Client: My target is the bacterial UPF0235 protein NPH_5745: MPAQKKDAGVVIRVKVLPRSSRTEIVGKTDGIYRIKLTAPPVEGKANKALINFLAKKTGSPKQKIRIVKGEQSRNKTIRIENLSSDDILKYLNEE
My starting design is a 93-residue minibinder: MVKIYYSSEYYYSESSEKLKNVDEEKLKELLKKAREEYGDKPIYVVLDKDEGEFYLSIYVNIEDDDFAEGDLKEFAEKNGLTELIKEFEKLFQ

This is the structural model for those sequences.
């Protein structure tokens, strides 16, 4: 049987905003999701919180969510495996 | 345990030698007051400047990925350490 090749998933861009009383998506500008976190931006804690938040929002396992660019930056590029662009719009832009 | 981090533009935090120019006695008092208020929970004091704005915060690690964030300026004021805040802000100049 031929090996199943699946597209690598979806790539999204995120800007992590400072200071918030709760973790939330607060908007989207020019294709960049603006997300506030409650975790401090030290020792990988904010990155872990971001991955956990996206996992909850999309229903994806944490292991399928990776920060592929901007690990030490507020501006991050994130890959979510086995998720389509339409799925991302549905999960992150819900009304 | 109380750690103090200097963060600019969300950089990975490190023990900053910039704190050597801060009044040592006020700094020790801040750490003492934080320990008295929050006990044995890990505490992170974060001195952050982002897009020209200061975000001086005190975080308490409730457990694992659960944190409570407080305003460091408010914490310092209630503990008589308002001048320390001015010293922290000067670190970015």
């Amino acid at each position: 049987m031929p090996a199943q090749k699946k597209d690598a998933g979806v790539v999204i861009r995120v800007k992590v905003l400072p200071r918030s009383s709760r973790t939330e998506i607060v908007g989207k500008t020019d294709g960049i999701y603006r997300i506030k976190l409650t975790a401090p931006p030290v020792e990988g804690k904010a990155n872990k919180a971001l991955i956990n938040f996206l996992a909850k929002k999309t229903g994806s396992p944490k292991q399928k969510i990776r920060i592929v660019k901007g690990e030490q930056s507020r501006n991050k590029t994130i890959r979510i495996e086995n998720l389509s662009s339409d799925d991302i719009l549905k999960y992150l832009n819900e009304e | 345990m109380v750690k103090i981090y200097y963060s600019s533009e969300y950089y990975y935090s490190e023990s900053s030698e910039k704190l050597k120019n801060v009044d040592e006695e006020k700094l020790k008092e801040l750490l003492k007051k934080a320990r008295e208020e929050y006990g044995d929970k890990p505490i992170y004091v974060v001195l952050d400047k982002d897009e020209g704005e200061f975000y001086l915060s005190i975080y308490v690690n409730i457990e694992d990925d659960d944190f409570a964030e407080g305003d460091l300026k408010e914490f310092a004021e209630k503990n008589g350490l308002t001048e320390l805040i001015k010293e922290f802000e000067k670190l970015f100049q």
What is the site like?

Consultant: It centers on the target's loop from Thr38 to Glu43, including nonpolar Ala39, Pro40, Pro41 and Val42. Nearby are two more target loops, Pro18 to Ser21 and Gln72 to Arg74, and basic Lys15, Arg34, Lys45 and Lys48. The binder meets it with a sheet and adjoining loops. All structures and outcomes here are model predictions, so experiments could disagree.

Client: What does E9P+E51K+D71E do?

Consultant: It ranks lower than the start, which remains the baseline. No reliable pose emerges. Binder Glu51 pairs with target Lys15 in the baseline, so lysine there may be repelled, though the loop proline or the longer acid facing target Arg19 could also matter.

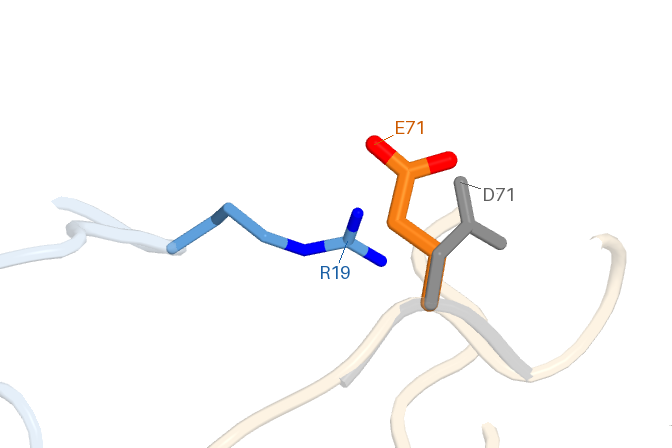
D71E near target Arg19, overlaid on the earlier pose, with the old side chain gray, the new orange and the target blue. Only one of the repeated predictions is pictured each time, with dashes for its possible hydrogen bonds; the text follows the consensus of the predictions, so the two can differ.

Client: And Y12F+Y55Q+Y59F+F67Y?

Consultant: Predicted binding is weaker, and the pose is uncertain. Glutamine replaces a ring lying against target Pro18 and Arg19, while binder positions 59 and 67 trade a hydroxyl beside target Ala39 and Pro40. Their effects cannot be separated.

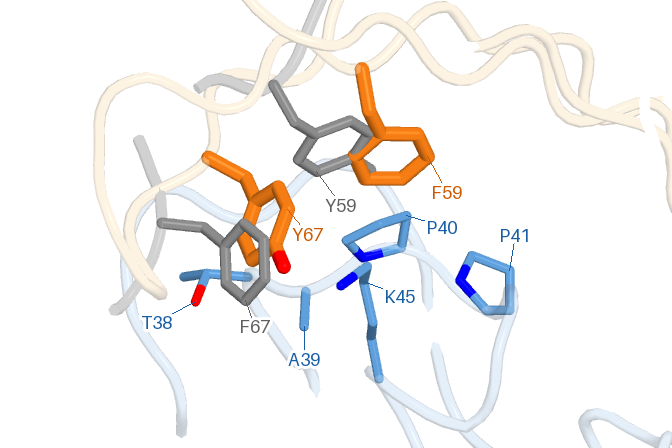
F67Y and Y59F beside target Ala39, Pro40 and Lys45.

Client: What about Y10D+Y12F+L56P?

Consultant: This ranks higher and becomes the baseline. Both binder loop tyrosines only grazed the target. Now Asp10 forms a salt bridge and backbone hydrogen bond with target Arg74 and a hydrogen bond with Asn75, while binder Phe12 rests against target Pro41, Val42 and Arg74. Binder position 56 stays peripheral, so the better-fitting loop probably explains the gain.

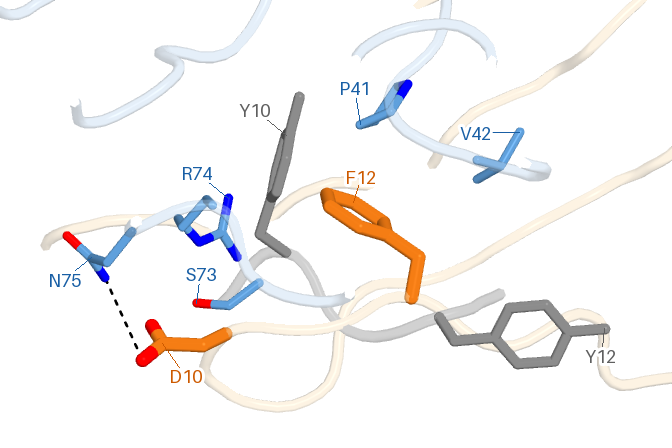
Y12F and Y10D near target Pro41, Val42 and Arg74, with the old binder overlaid on the new pose.

Client: How does V46A+D50M fare?

Consultant: It is predicted to weaken binding. Alanine on the binder's second strand hardly reaches target Pro41, which valine covered. Methionine touches target Leu17 and Pro18 but gives up aspartate's salt bridges to Lys15 and Arg74, apparently a poor trade in such basic surroundings.

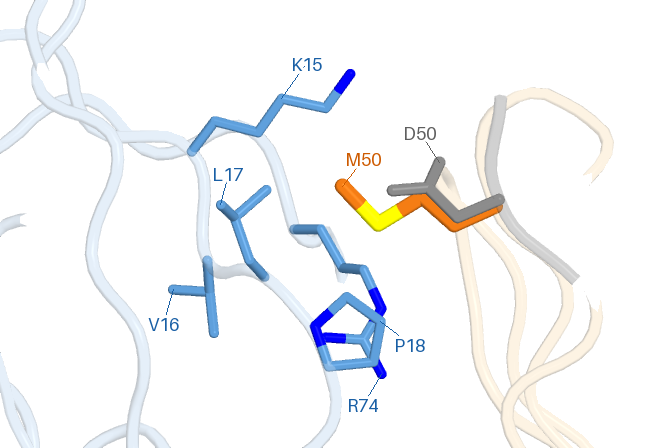
D50M among target Lys15, Leu17, Pro18 and Arg74.

Client: Y5A+Y44E+E51L+E69D?

Consultant: By the model, it is far less likely to bind, and no dependable pose remains. Binder Tyr5 and Tyr44 both cover target Val42 in the baseline, and Tyr5 hydrogen-bonds to target Glu43. Losing both rings, plus binder Glu51's salt bridges, plausibly removes too much support.

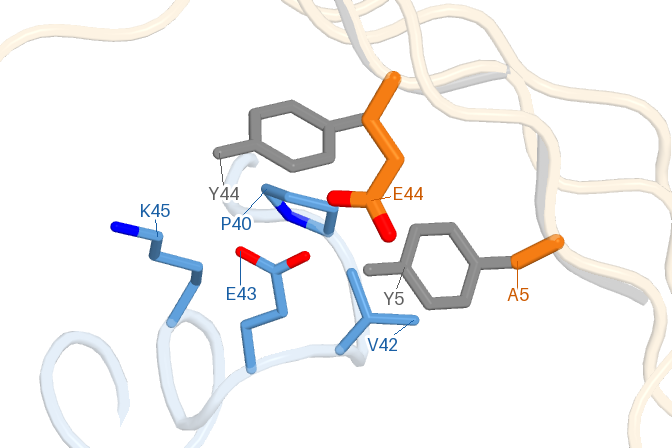
Y44E and Y5A near target Pro40, Val42 and Glu43, overlaid on the earlier pose.

Client: What happens with E51Q+F67Y?

Consultant: It ranks lower. Binder Tyr67 keeps phenylalanine's contacts with target Ala39, Pro40 and Lys45, but neutral Gln51 loses the salt bridges to target Lys15 and Arg34. The missing charge is the visible explanation, although the added hydroxyl may also cost something.

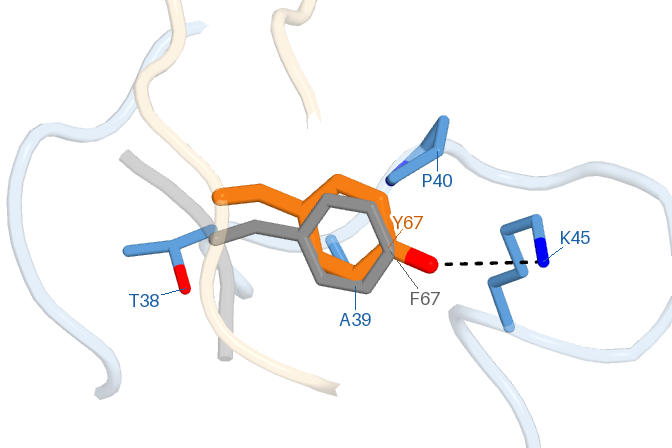
F67Y against target Ala39, Pro40 and Lys45.

Client: And Y5M+K49V+D50E+E69D?

Consultant: Predicted binding is much weaker, with no trustworthy pose. Methionine cannot reproduce binder Tyr5's hydrogen bond to target Glu43. The acids keep their charge but change reach, one near target Lys15 and Arg74, the other near Arg19. Any of these could contribute.

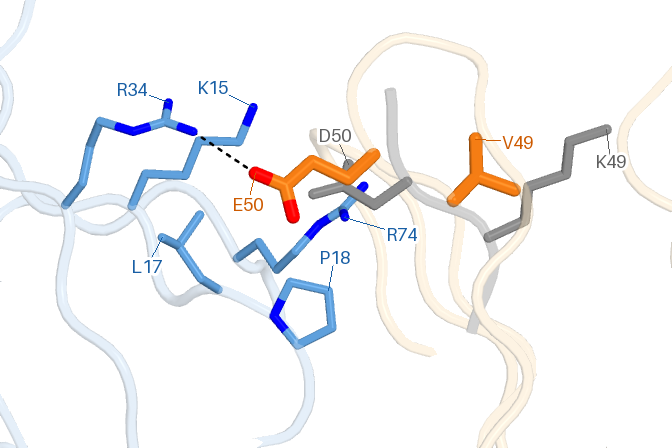
D50E and K49V near target Lys15, Arg34 and Arg74.

Client: What does S7L+N61Q+E69P+G70S give?

Consultant: It ranks far higher and is the new baseline. On the binder's first strand, leucine covers target Pro41 and Val42, which serine did not reach. On the fourth, Pro69 lies against target Arg19 and Thr38, and Ser70 gains a backbone hydrogen bond to that arginine, which binder Ser57 now also engages. Binder Gln61 only brushes the target. The added nonpolar cover and closer hold on arginine seem to outweigh binder Asp10's lost hydrogen bonds.

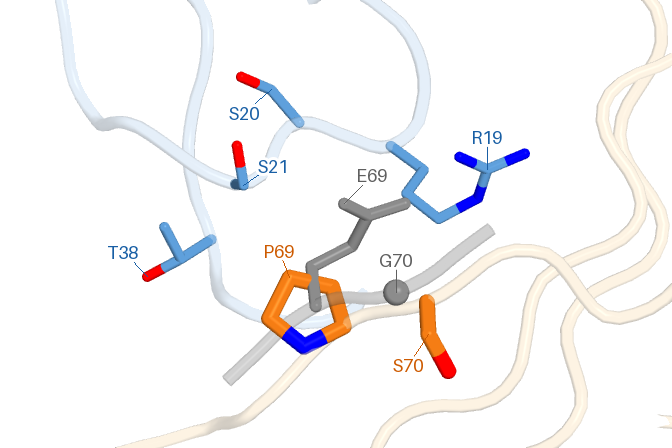
E69P and G70S beside target Arg19, Ser20 and Thr38.

Client: How about D10E+V46L+Y59M+F67E?

Consultant: This is predicted to be very harmful, and the pose is unresolved. Binder Tyr59 and Phe67 normally cover target Ala39 and Pro40. Flexible methionine and charged glutamate probably suit that nonpolar surface poorly, and leucine may crowd target Pro41.

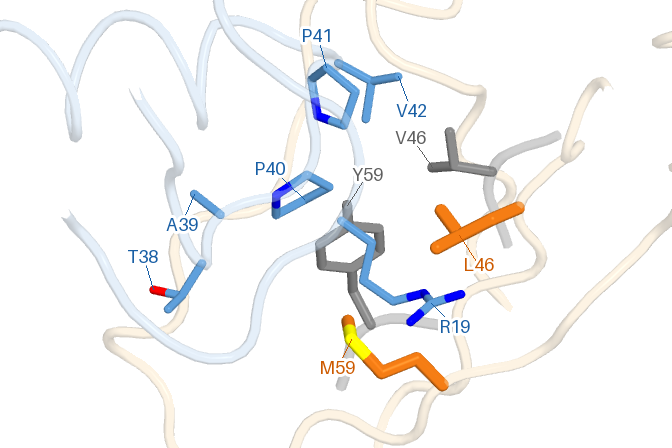
Y59M and V46L near target Ala39, Pro40 and Pro41, overlaid on the earlier pose.

Client: P42N+D48E?

Consultant: It is more likely to bind, by the model, so the baseline takes both substitutions. Binder Glu48 keeps aspartate's salt bridge to target Arg74 and, being longer, also touches Pro18. Binder Lys49 gains a backbone hydrogen bond to the same arginine. Binder position 42 makes no lasting contact either way, though removing proline might help its strand.

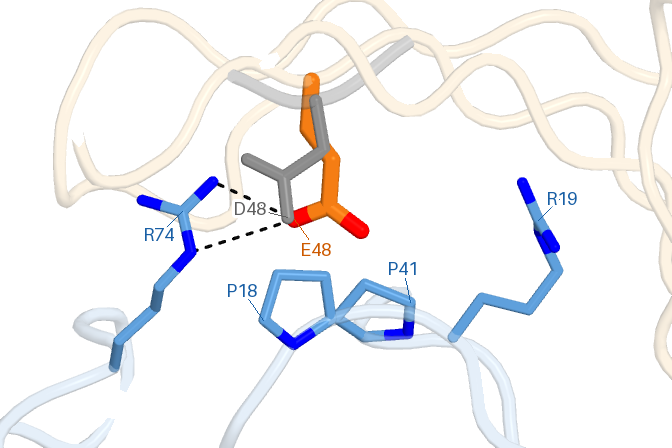
D48E near target Pro18 and Arg74.

Client: What about L7A+E9Y+P56H+F67Q?

Consultant: It ranks much lower. Binder Ala7 loses target Pro41 and Val42, and Gln67 loses Ala39, Pro40 and Lys45. Binder Tyr9 reaches target Pro41 and His56 gains a backbone hydrogen bond to target Arg19, but these apparently cannot replace the hydrophobic contacts.

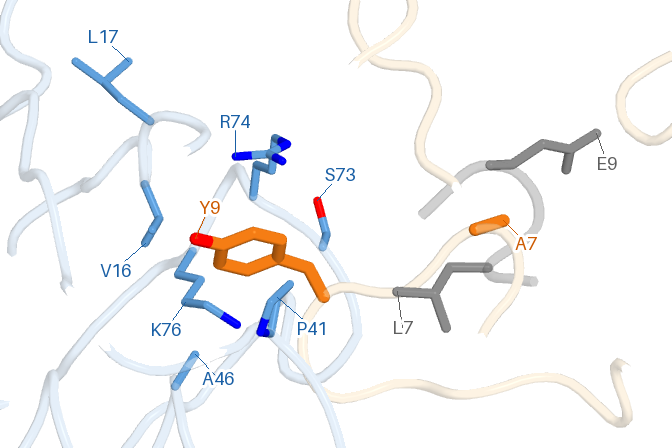
E9Y and L7A near target Pro41 and Arg74, with the old binder overlaid on the new pose.

Client: And L7F+D10E+F12W+Y59W?

Consultant: Predicted binding is weaker. Each larger ring loses a contact: binder Phe7 with target Val42, and binder Trp12 and Trp59 with target Pro41. Binder Glu10 also drops the backbone hydrogen bond to target Ser73. Fit seems to matter more than bulk.

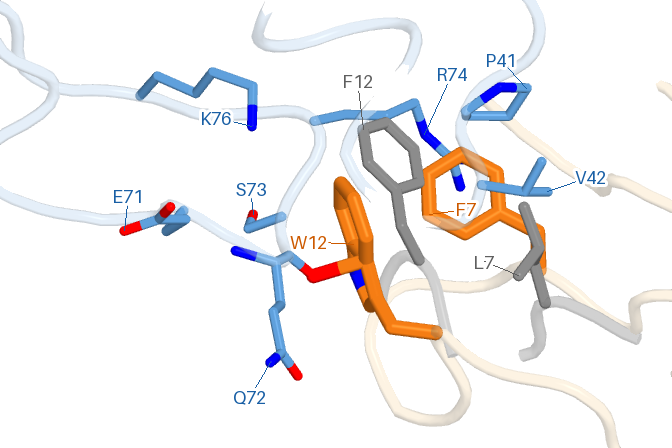
F12W and L7F around target Pro41, Val42 and Arg74.

Client: How does E9P+Y11E+K49R+E51K do?

Consultant: It is predicted to weaken binding greatly. None of the substituted residues holds a steady contact, so the backbone hydrogen bonds to target Arg74 and binder Glu51's salt bridges vanish. Charge reversal facing target Lys15 and Arg34 is a plausible cause, as is proline reshaping the binder's loop.

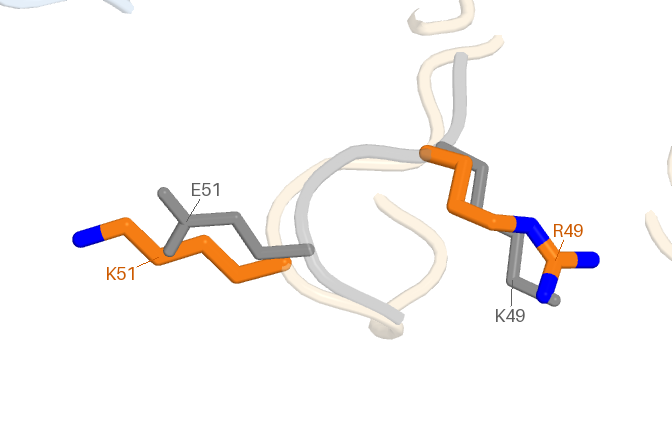
E51K and K49R, with the old binder overlaid on the new pose and no target residue close enough to draw.

Client: F12Y+D50E+D65E+P69A?

Consultant: This ranks far lower. Binder Tyr12 loses contact with target Ser73 and the backbone hydrogen bond to Gln72, while binder Ala69 loses target Thr38. Yet both lengthened acids keep their salt bridges and add polar contacts, so the interface changes do not fully explain so large a drop.

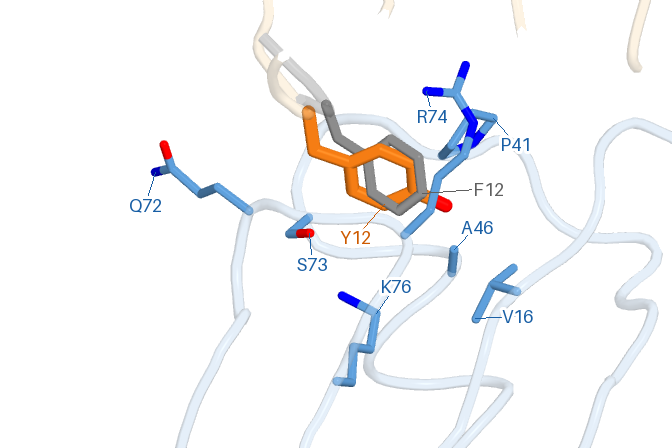
F12Y near target Pro41, Gln72, Ser73 and Arg74.

Client: What of Y5R+F12Y+E14F+E48D?

Consultant: The model makes it much less likely to bind and cannot place it reliably. Phenylalanine removes binder Glu14's like charge near target Glu43, but binder Tyr5 loses the ring covering target Val42, and two earlier substitutions are reversed. The blame cannot be assigned to one.

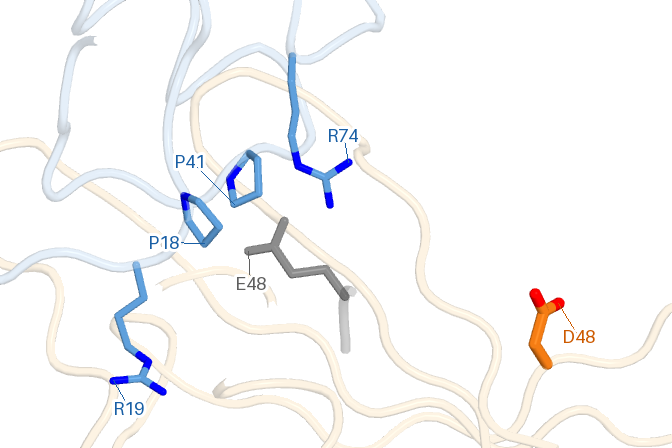
E48D near target Pro18 and Arg74, overlaid on the earlier pose.

Client: And L7Y+Y59M+F67Y?

Consultant: Predicted binding is far weaker. Binder Tyr7 keeps target Pro41 but loses Val42. Binder Met59 touches target Arg19 and Pro40, abandoning Thr38, Ala39 and Pro41. Binder Tyr67 keeps its position's contacts, so thinner cover of the target's central loop is the likelier cause.

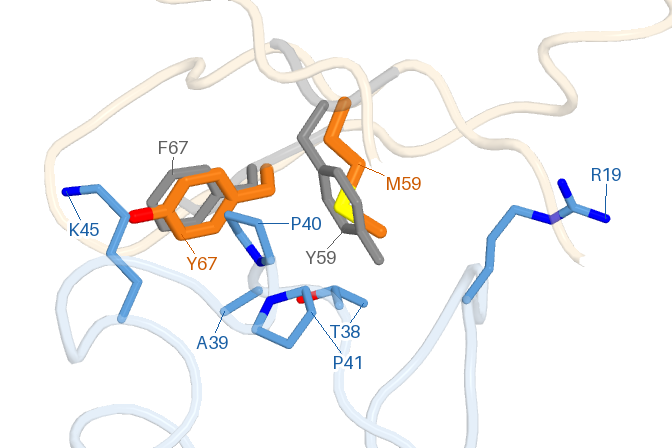
Y59M and F67Y near target Arg19, Ala39, Pro40 and Pro41.

Client: Which design is best overall?

Consultant: The one carrying S7L+Y10D+Y12F+P42N+D48E+L56P+N61Q+E69P+G70S, which ranks far above the start and has a confidently predicted interface: MVKIYYLSEDYFSESSEKLKNVDEEKLKELLKKAREEYGDKNIYVVLEKDEGEFYPSIYVQIEDDDFAPSDLKEFAEKNGLTELIKEFEKLFQ

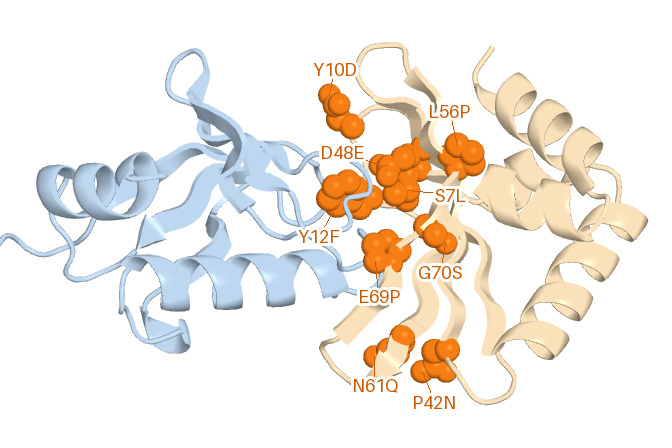
The final complex, with the target pale blue, the binder pale orange and changed side chains as orange spheres.

Client: So what does this target want from a binder?

Consultant: The predictions favor close-fitting hydrophobic cover over the target's Ala39 to Val42, supplied by binder Tyr5, Leu7, Phe12, Tyr44, Val46, Tyr59 and Phe67. Around that, they favor acids facing target bases: binder Glu48 with Arg74, Asp50 with Lys15, Glu51 with Lys15 and Arg34, Asp65 with Lys48, and Asp71 with Arg19. Binder Ser57, Pro69 and Ser70 further hold target Arg19, while the binder loop from Glu9 to Phe12 makes backbone hydrogen bonds along target Gln72 to Arg74.

They disfavor shrinking or charging the hydrophobic residues, enlarging binder positions 7, 12 and 59, and removing or reversing the charge at binder positions 50 and 51. Because the substitutions come in groups, these patterns are firmer than any verdict on a single residue.